Q: What surface of the target does the binder cover?

A: The target is an antirestriction protein, and the binder, an 83-residue helical minibinder, covers a mostly helical patch where nonpolar side chains lie among charged ones. The structures and outcomes discussed here are computed predictions, not verified by measurement.

Q: Here is the target sequence: MTDFTITQVDFDRLLDQNDEEQAVRLFCFEQLLYRWADRLSCEYQGGLWLGMKLSNGGFYAYPATSQNWSISAENYYQGTMDSDTFGITASLYALCELANRTEADEDIETYYALRNYALMHSCTNAIMAAID

And here is the starting binder: SERERLARPTMERLLAALAEFKEAIEKFAGRAGTPDEKAAVEAFSRMLLLLEIAKEAIHPSDRPSMEKFISMTEKLIGETRAQ

This is the structural model for those sequences.
Amino acid sequence: MTDFTITQVDFDRLLDQNDEEQAVRLFCFEQLLYRWADRLSCEYQGGLWLGMKLSNGGFYAYPATSQNWSISAENYYQGTMDSDTFGITASLYALCELANRTEADEDIETYYALRNYALMHSCTNAIMAAID
Amino acid sequence: SERERLARPTMERLLAALAEFKEAIEKFAGRAGTPDEKAAVEAFSRMLLLLEIAKEAIHPSDRPSMEKFISMTEKLIGETRAQ
């Protein structure tokens, strides 16, 4: 049985801002995240994002707004997601791109940590279909 | 918009990080080829790569500021290696 402890934080608390490399890393993730959010949903118009830290070392962010989002992925997935599910999906795309571009162990591990959480998520079928 | 406001505070944090990294490189400048200098250069190289990735994703209105930061960062690496 896989249990996750999840902790909601302000976005800028997802990584240690007193560590220069982690501050730059979070900034990079943030820009990738917003661009993937734009690509995944025509309804996205910016806004506040909250962070979620996972007990396995992964993390994601999600829109603070209580809203459902129409999702249209480039792999032809179409569906509706709440903000949490949309955030996990956009974060997986952003972390995947980061890991592919940097090839750094830390970034690869973060992607798979979030992916493992997504596999156990109540909306796993939608998330996994959207990122396939 | 809120997206624009977030980008501006983030750029300020990056400026501070770049300034601190410049100080770290200057601290090791007289110790070229040491393990400490090599580790600092590797950390700097990773931050440059992250900044290039962010530049490609960032809103176009912020891209010139990113290009300036990246250019300054590359110059710092060149100056450190020359010493």

Binder Glu2, in helix 1, has no lasting contact with the target. Is predicted binding lower or higher after E2L?

A: Neither; essentially the same. Leu2 doesn't engage the target either, which probably explains why. The starting design remains the baseline, the one each mutation is made on and compared with.

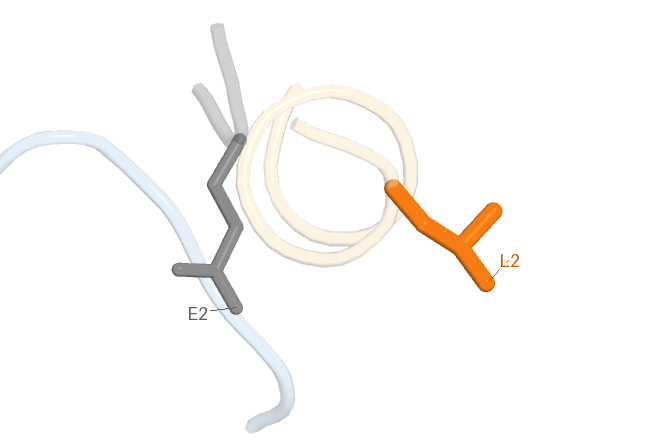
E2L, with the old binder laid onto the new pose, old side chain gray and new orange; target residues, blue in close-ups, are too distant to appear. The close-ups each come from a single predicted structure, whose polar contacts are dashed; the text goes by what most predictions agree on, which may be fewer bonds.

Q: In binder helix 2, Leu50 rests against target Val24, Arg25 and Cys28, while binder Glu56 has a salt bridge to target Arg101 and a backbone hydrogen bond to Arg35. Does L50Y/E56Y hurt predicted binding?

A: Yes, it hurts, so the baseline stays. Tyr50 keeps the leucine's neighbors and adds target Leu98, Thr102 and a hydrogen bond to Asp107. But Tyr56 only grazes target Arg35 and Arg101, and binder Arg46 loses its salt bridges to target Glu106 and Asp107. The lost charge pairs may outweigh the gains, though neither mutation can be blamed alone.

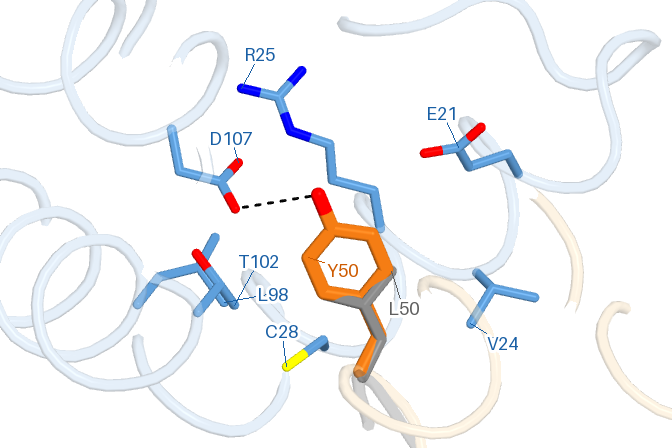
L50Y among target Val24, Arg25, Cys28, Leu98, Thr102 and Asp107.

Q: Is modelled binding worse or better with E56V alone, replacing that same partner of target Arg35 and Arg101?

A: Much worse, and it is dropped. The variant can't be placed reliably on the target, so its contacts are unknown. Valine cannot form a salt bridge and is poorly suited to helices; either could contribute.

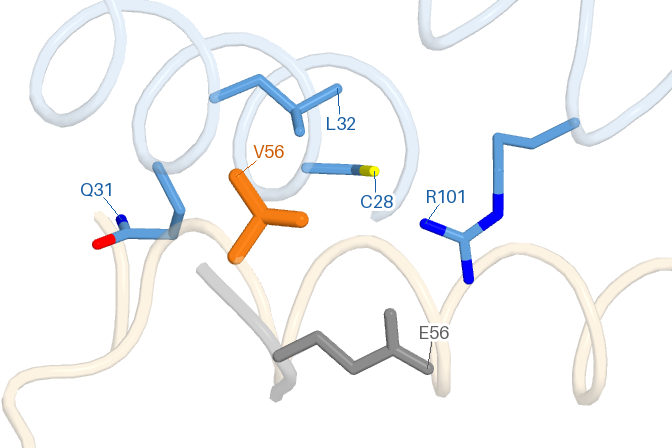
E56V laid onto the earlier design's pose, near target Cys28, Gln31, Leu32 and Arg101.

Q: Binder Ala54, in helix 2, sits against target Phe27 and Cys28. Would the A54S variant be expected to bind more weakly than the baseline, or more strongly?

A: Probably neither; roughly equal. Ser54 still meets target Phe27, though not Cys28. Serine seems small enough to be tolerated, but the baseline keeps alanine.

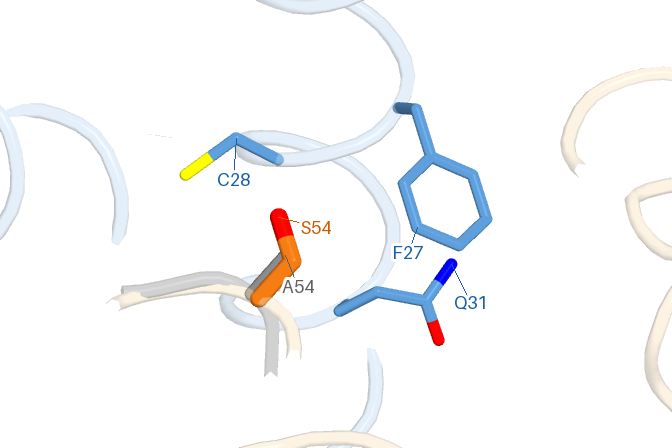
A54S beside target Phe27, Cys28 and Gln31.

Q: Binder Arg46, in helix 2, leans on target Glu21 and forms salt bridges with Glu21, Glu106 and Asp107, close to the target's similarly charged Arg25. Is computed binding lower or higher after R46V?

A: Neither; about the same, so arginine stays. Val46 still touches target Glu21, and binder Leu6 picks up target Gly47. Losing the salt bridges may be offset by relief from the repulsion.

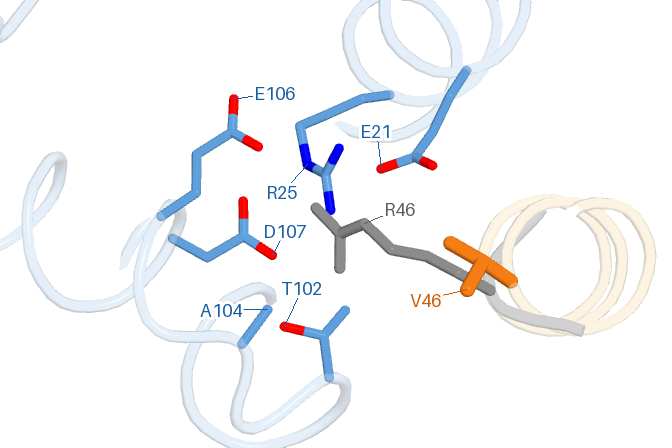
R46V with target Glu21, Arg25, Glu106 and Asp107.

Q: Binder Arg3, in helix 1, forms a salt bridge with target Asp38. Does R3W/R46H, which also replaces the arginine beside target Glu21, hurt predicted binding?

A: Yes, it does, and neither mutation is kept. Trp3 only brushes target Tyr34, while His46 touches and hydrogen-bonds to target Glu21. Binder Leu6 and Thr10 gain packing against target Tyr34 and Glu30, respectively. Giving up salt bridges at both sites is a plausible cause.

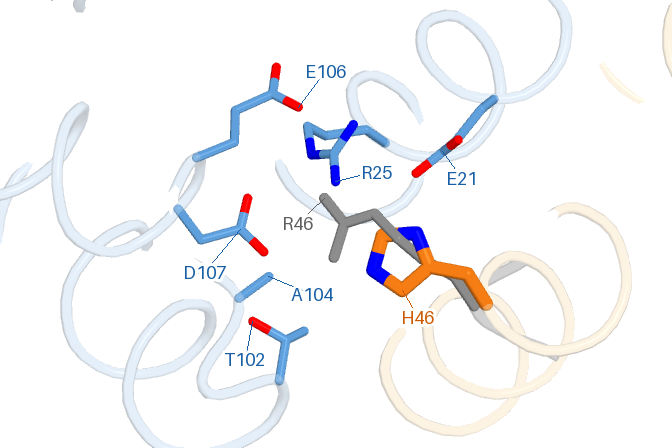
R46H with target Glu21, Arg25, Glu106 and Asp107.

Q: Binder Ala43, in helix 2, makes no consistent target contact. Is modelled binding worse or better with A43S?

A: Better, and this design becomes the baseline. Ser43 hydrogen-bonds to target Glu21, while binder Leu6 settles against target Tyr34 and binder Thr10 against target Glu30. A hydroxyl is a good donor to a carboxylate, so the gain likely comes from adding that bond with little extra bulk.

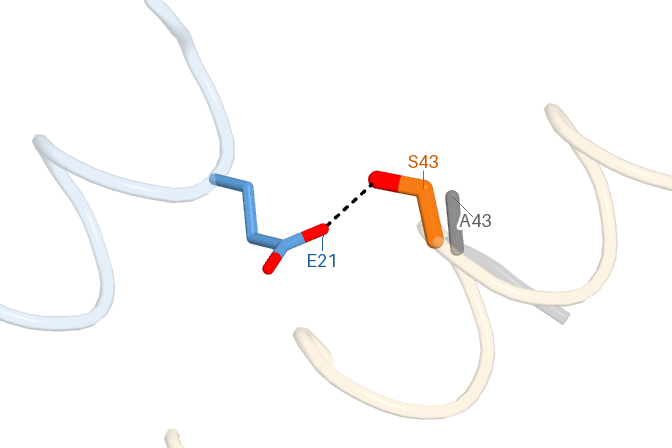
A43S beside target Glu21.

Q: Binder Glu79, in helix 3, has no regular partner on the target. Would the E79D variant be predicted to bind more weakly or more strongly?

A: Probably neither; roughly equal. Asp79 keeps the charge and likewise has no partner, so the interface presumably feels little difference. It isn't adopted.

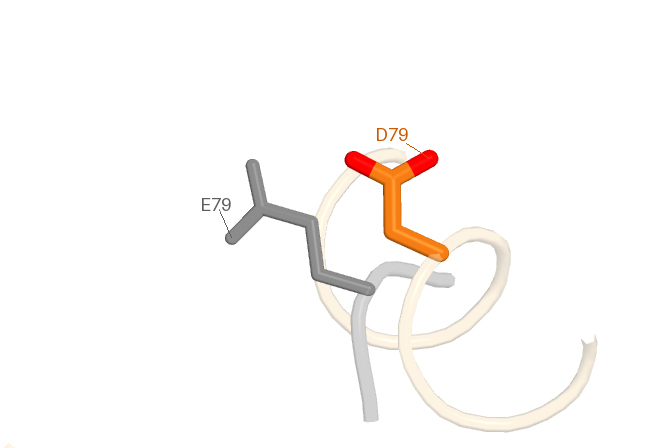
E79D, with the old binder laid onto the new pose and no target residue near enough to draw.

Q: Binder Ile53, in helix 2, nestles against target Cys28, Leu32 and Arg101. Is predicted binding lower or higher after I53Y?

A: Far lower, so isoleucine stays. Tyr53 keeps those neighbors and hydrogen-bonds to target Arg35, and some new contacts appear elsewhere. However, binder Leu50 loses target Val24, binder Ala54 loses target Cys28, and binder Leu6 loses target Tyr34. The larger ring may disturb the fit of the surrounding helix.

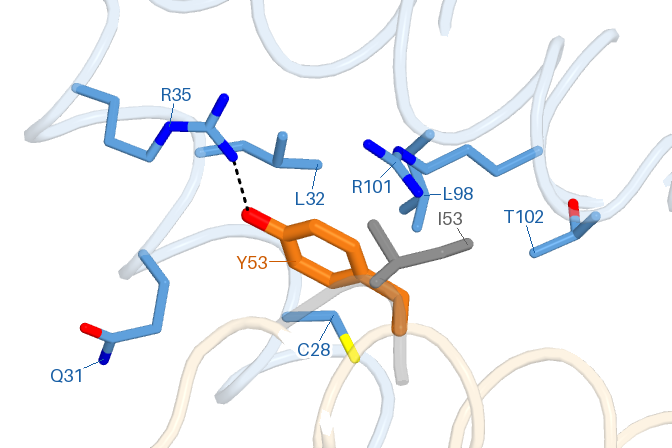
I53Y among target Cys28, Leu32, Arg35 and Arg101.

Q: Binder Met11, in helix 1, touches target Phe27, and binder Leu51, in helix 2, touches target Val24. Does M11V/L51F hurt computed binding?

A: No, it is essentially unchanged, and the baseline stands. Val11 has no lasting contact and Phe51 only skims target Val24. Other contacts go too, including binder Glu56's backbone hydrogen bond to target Arg35. The contacts don't explain why these losses cost so little.

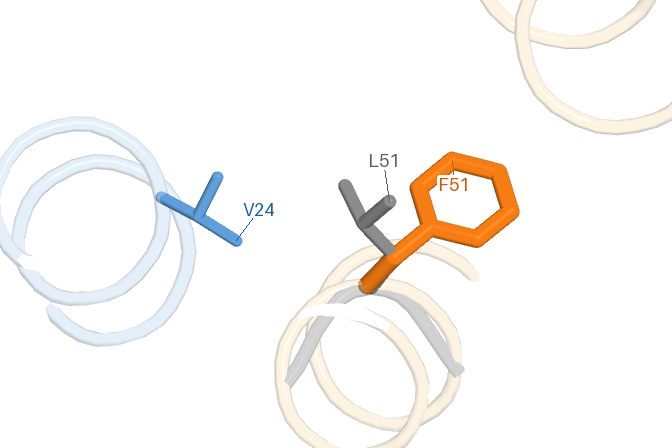
L51F beside target Val24.

Q: In this baseline, binder Arg46 packs and pairs its charge with target Glu21, while binder Glu56 still engages target Arg35 and Arg101. Is predicted binding worse or better with R46K/E56N?

A: Worse, and both are left behind. Lys46 touches target Glu21 and Asn56 keeps the backbone bond to target Arg35, but neither forms a salt bridge. Binder Ala57 also slips off target Arg35. The missing charge pairs may be responsible, though their shares can't be separated.

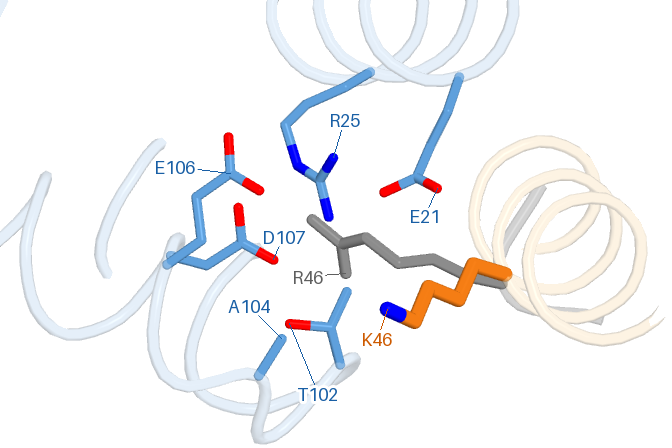
R46K with target Glu21, Arg25 and Thr102.

Q: Binder Ala39, in helix 2, has no stable target contact, and binder Arg46 is paired with target Glu21. Would the A39E/R46M variant be expected to bind more weakly than the baseline, or more strongly?

A: Much more strongly, most likely, and it becomes the baseline. Glu39 has no stable contact either, while Met46 lies against target Glu21 and Thr102. The binder repositions: in its helix 3, Lys68 and Phe69 meet target Phe27, and its Met72 meets target Val24. In exchange, its helix 1 gives up contacts with target Phe27, Glu30 and Tyr34. A long, uncharged methionine may suit this arrangement, but Glu39 could also contribute.

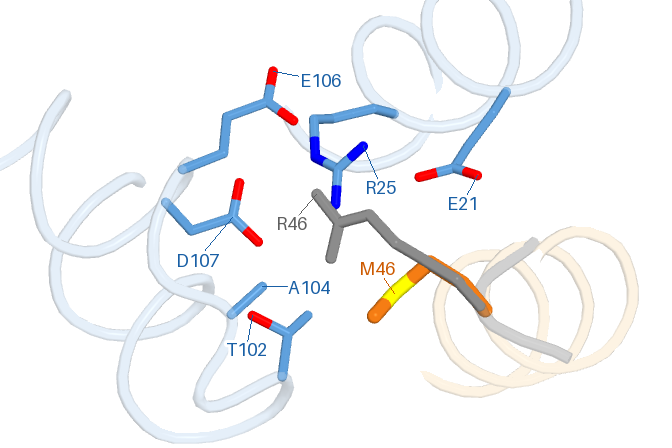
R46M with target Glu21, Arg25 and Thr102.

Q: With binder Met46 spanning target Glu21 and Thr102, is modelled binding lower or higher after M46K?

A: Far lower, so methionine stays. Lys46 keeps only target Glu21. The binder moves, losing those new helix 3 contacts and leaning on helix 1 again. Since binder Glu39 is still present, position 46 itself matters here. A positive charge near target Arg25 may be unfavorable, although valine's earlier neutral result suggests that removing charge isn't enough.

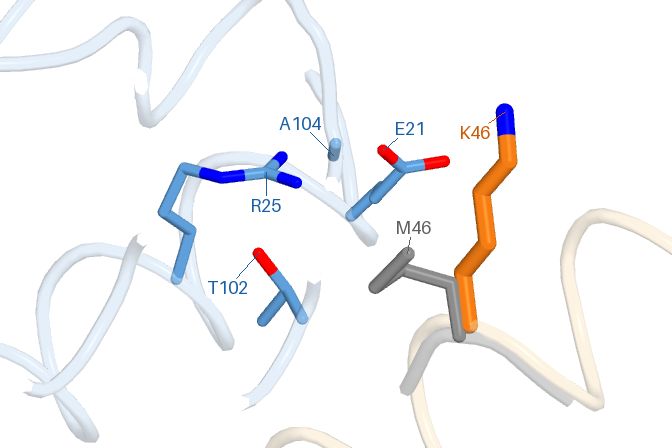
M46K with target Glu21, Arg25, Thr102 and Ala104.

Q: In helix 3, binder Phe69 rests on target Phe27, and binder Lys75 just reaches target Glu20. Does F69I/K75L hurt predicted binding?

A: Yes, badly, and the baseline is unchanged. Neither new residue holds a target contact. The binder shifts, its Lys68 and Met72 leave target Phe27, and Met72 also leaves target Val24. Losing the contact between aromatic rings is the likelier cause, but K75L can't be excluded.

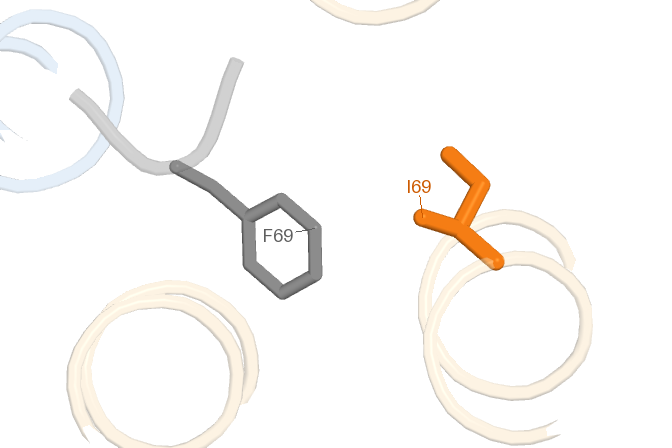
F69I, with the old binder laid onto the new pose and no target residue near enough to draw.

Q: Binder Glu79 now lies near target Glu20, another negative charge. On this baseline, would E79D be predicted to bind more weakly or more strongly?

A: Probably neither; about equal, so glutamate stays. Asp79 remains near target Glu20, and binder Met72 adds a contact with target Ala23. Shortening the side chain presumably leaves any repulsion in place.

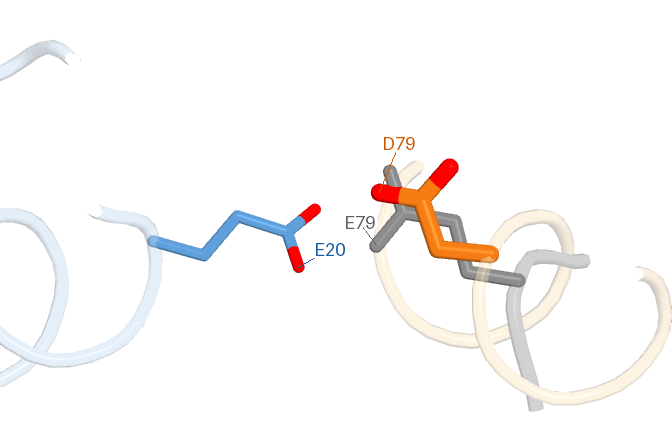
E79D beside target Glu20.

Q: Binder Leu49, in helix 2, lies against target Thr102. Is computed binding lower or higher after L49N?

A: Far lower, and leucine is retained. Asn49 makes only glancing contact with target Arg101 and Thr102. The binder repositions, gaining helix 1 contacts while its helix 3 loses packing on target Phe27 and Val24. Leucine's nonpolar contact may help set the binder's orientation in a way that polar asparagine cannot.

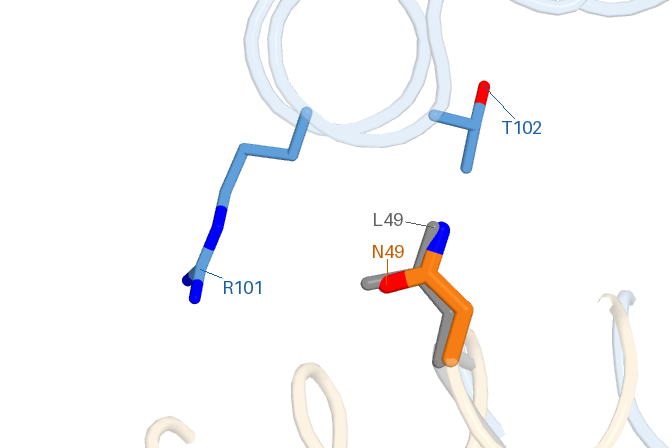
L49N beside target Arg101 and Thr102.

Q: Which design comes out best overall?

A: The one carrying A39E/A43S/R46M, predicted to bind far better than the start. Its sequence is: SERERLARPTMERLLAALAEFKEAIEKFAGRAGTPDEKEAVESFSMMLLLLEIAKEAIHPSDRPSMEKFISMTEKLIGETRAQ

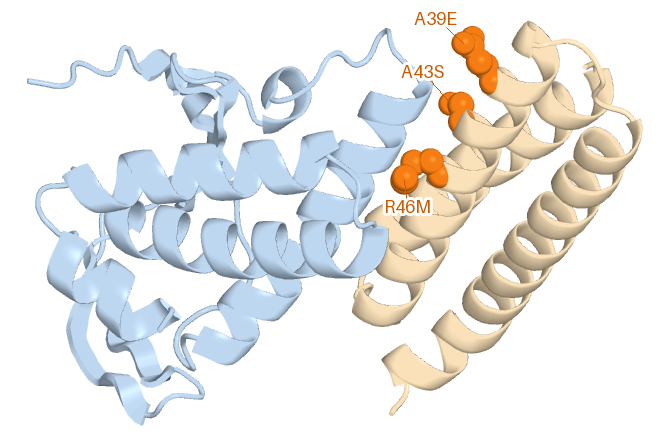
The whole final complex, target pale blue and binder pale orange, with the A39E/A43S/R46M side chains as orange spheres.

Q: What does this target want from a binder?

A: The predictions favor a largely nonpolar face on binder helix 2. Its Met47, Leu50, Ile53, Ala54 and Ala57 follow the target helix from Glu20 to Leu32, while binder Leu49 and a long, uncharged Met46 cover target Thr102. Polar partners flank that face: a small hydrogen-bond donor at binder position 43 for target Glu21, and glutamate at 56 for target Arg101. In the best design, binder helix 3 adds aromatic Phe69 and flexible Met72 over the target's Phe27 and Val24 patch.

On the binder, the predictions argue against a bulky tyrosine at 53, a polar asparagine at 49, lysine in place of Met46, and replacing Glu56 or, less certainly, Phe69. They favor an added hydrogen bond where the surrounding packing and salt bridges to target Arg101 are preserved.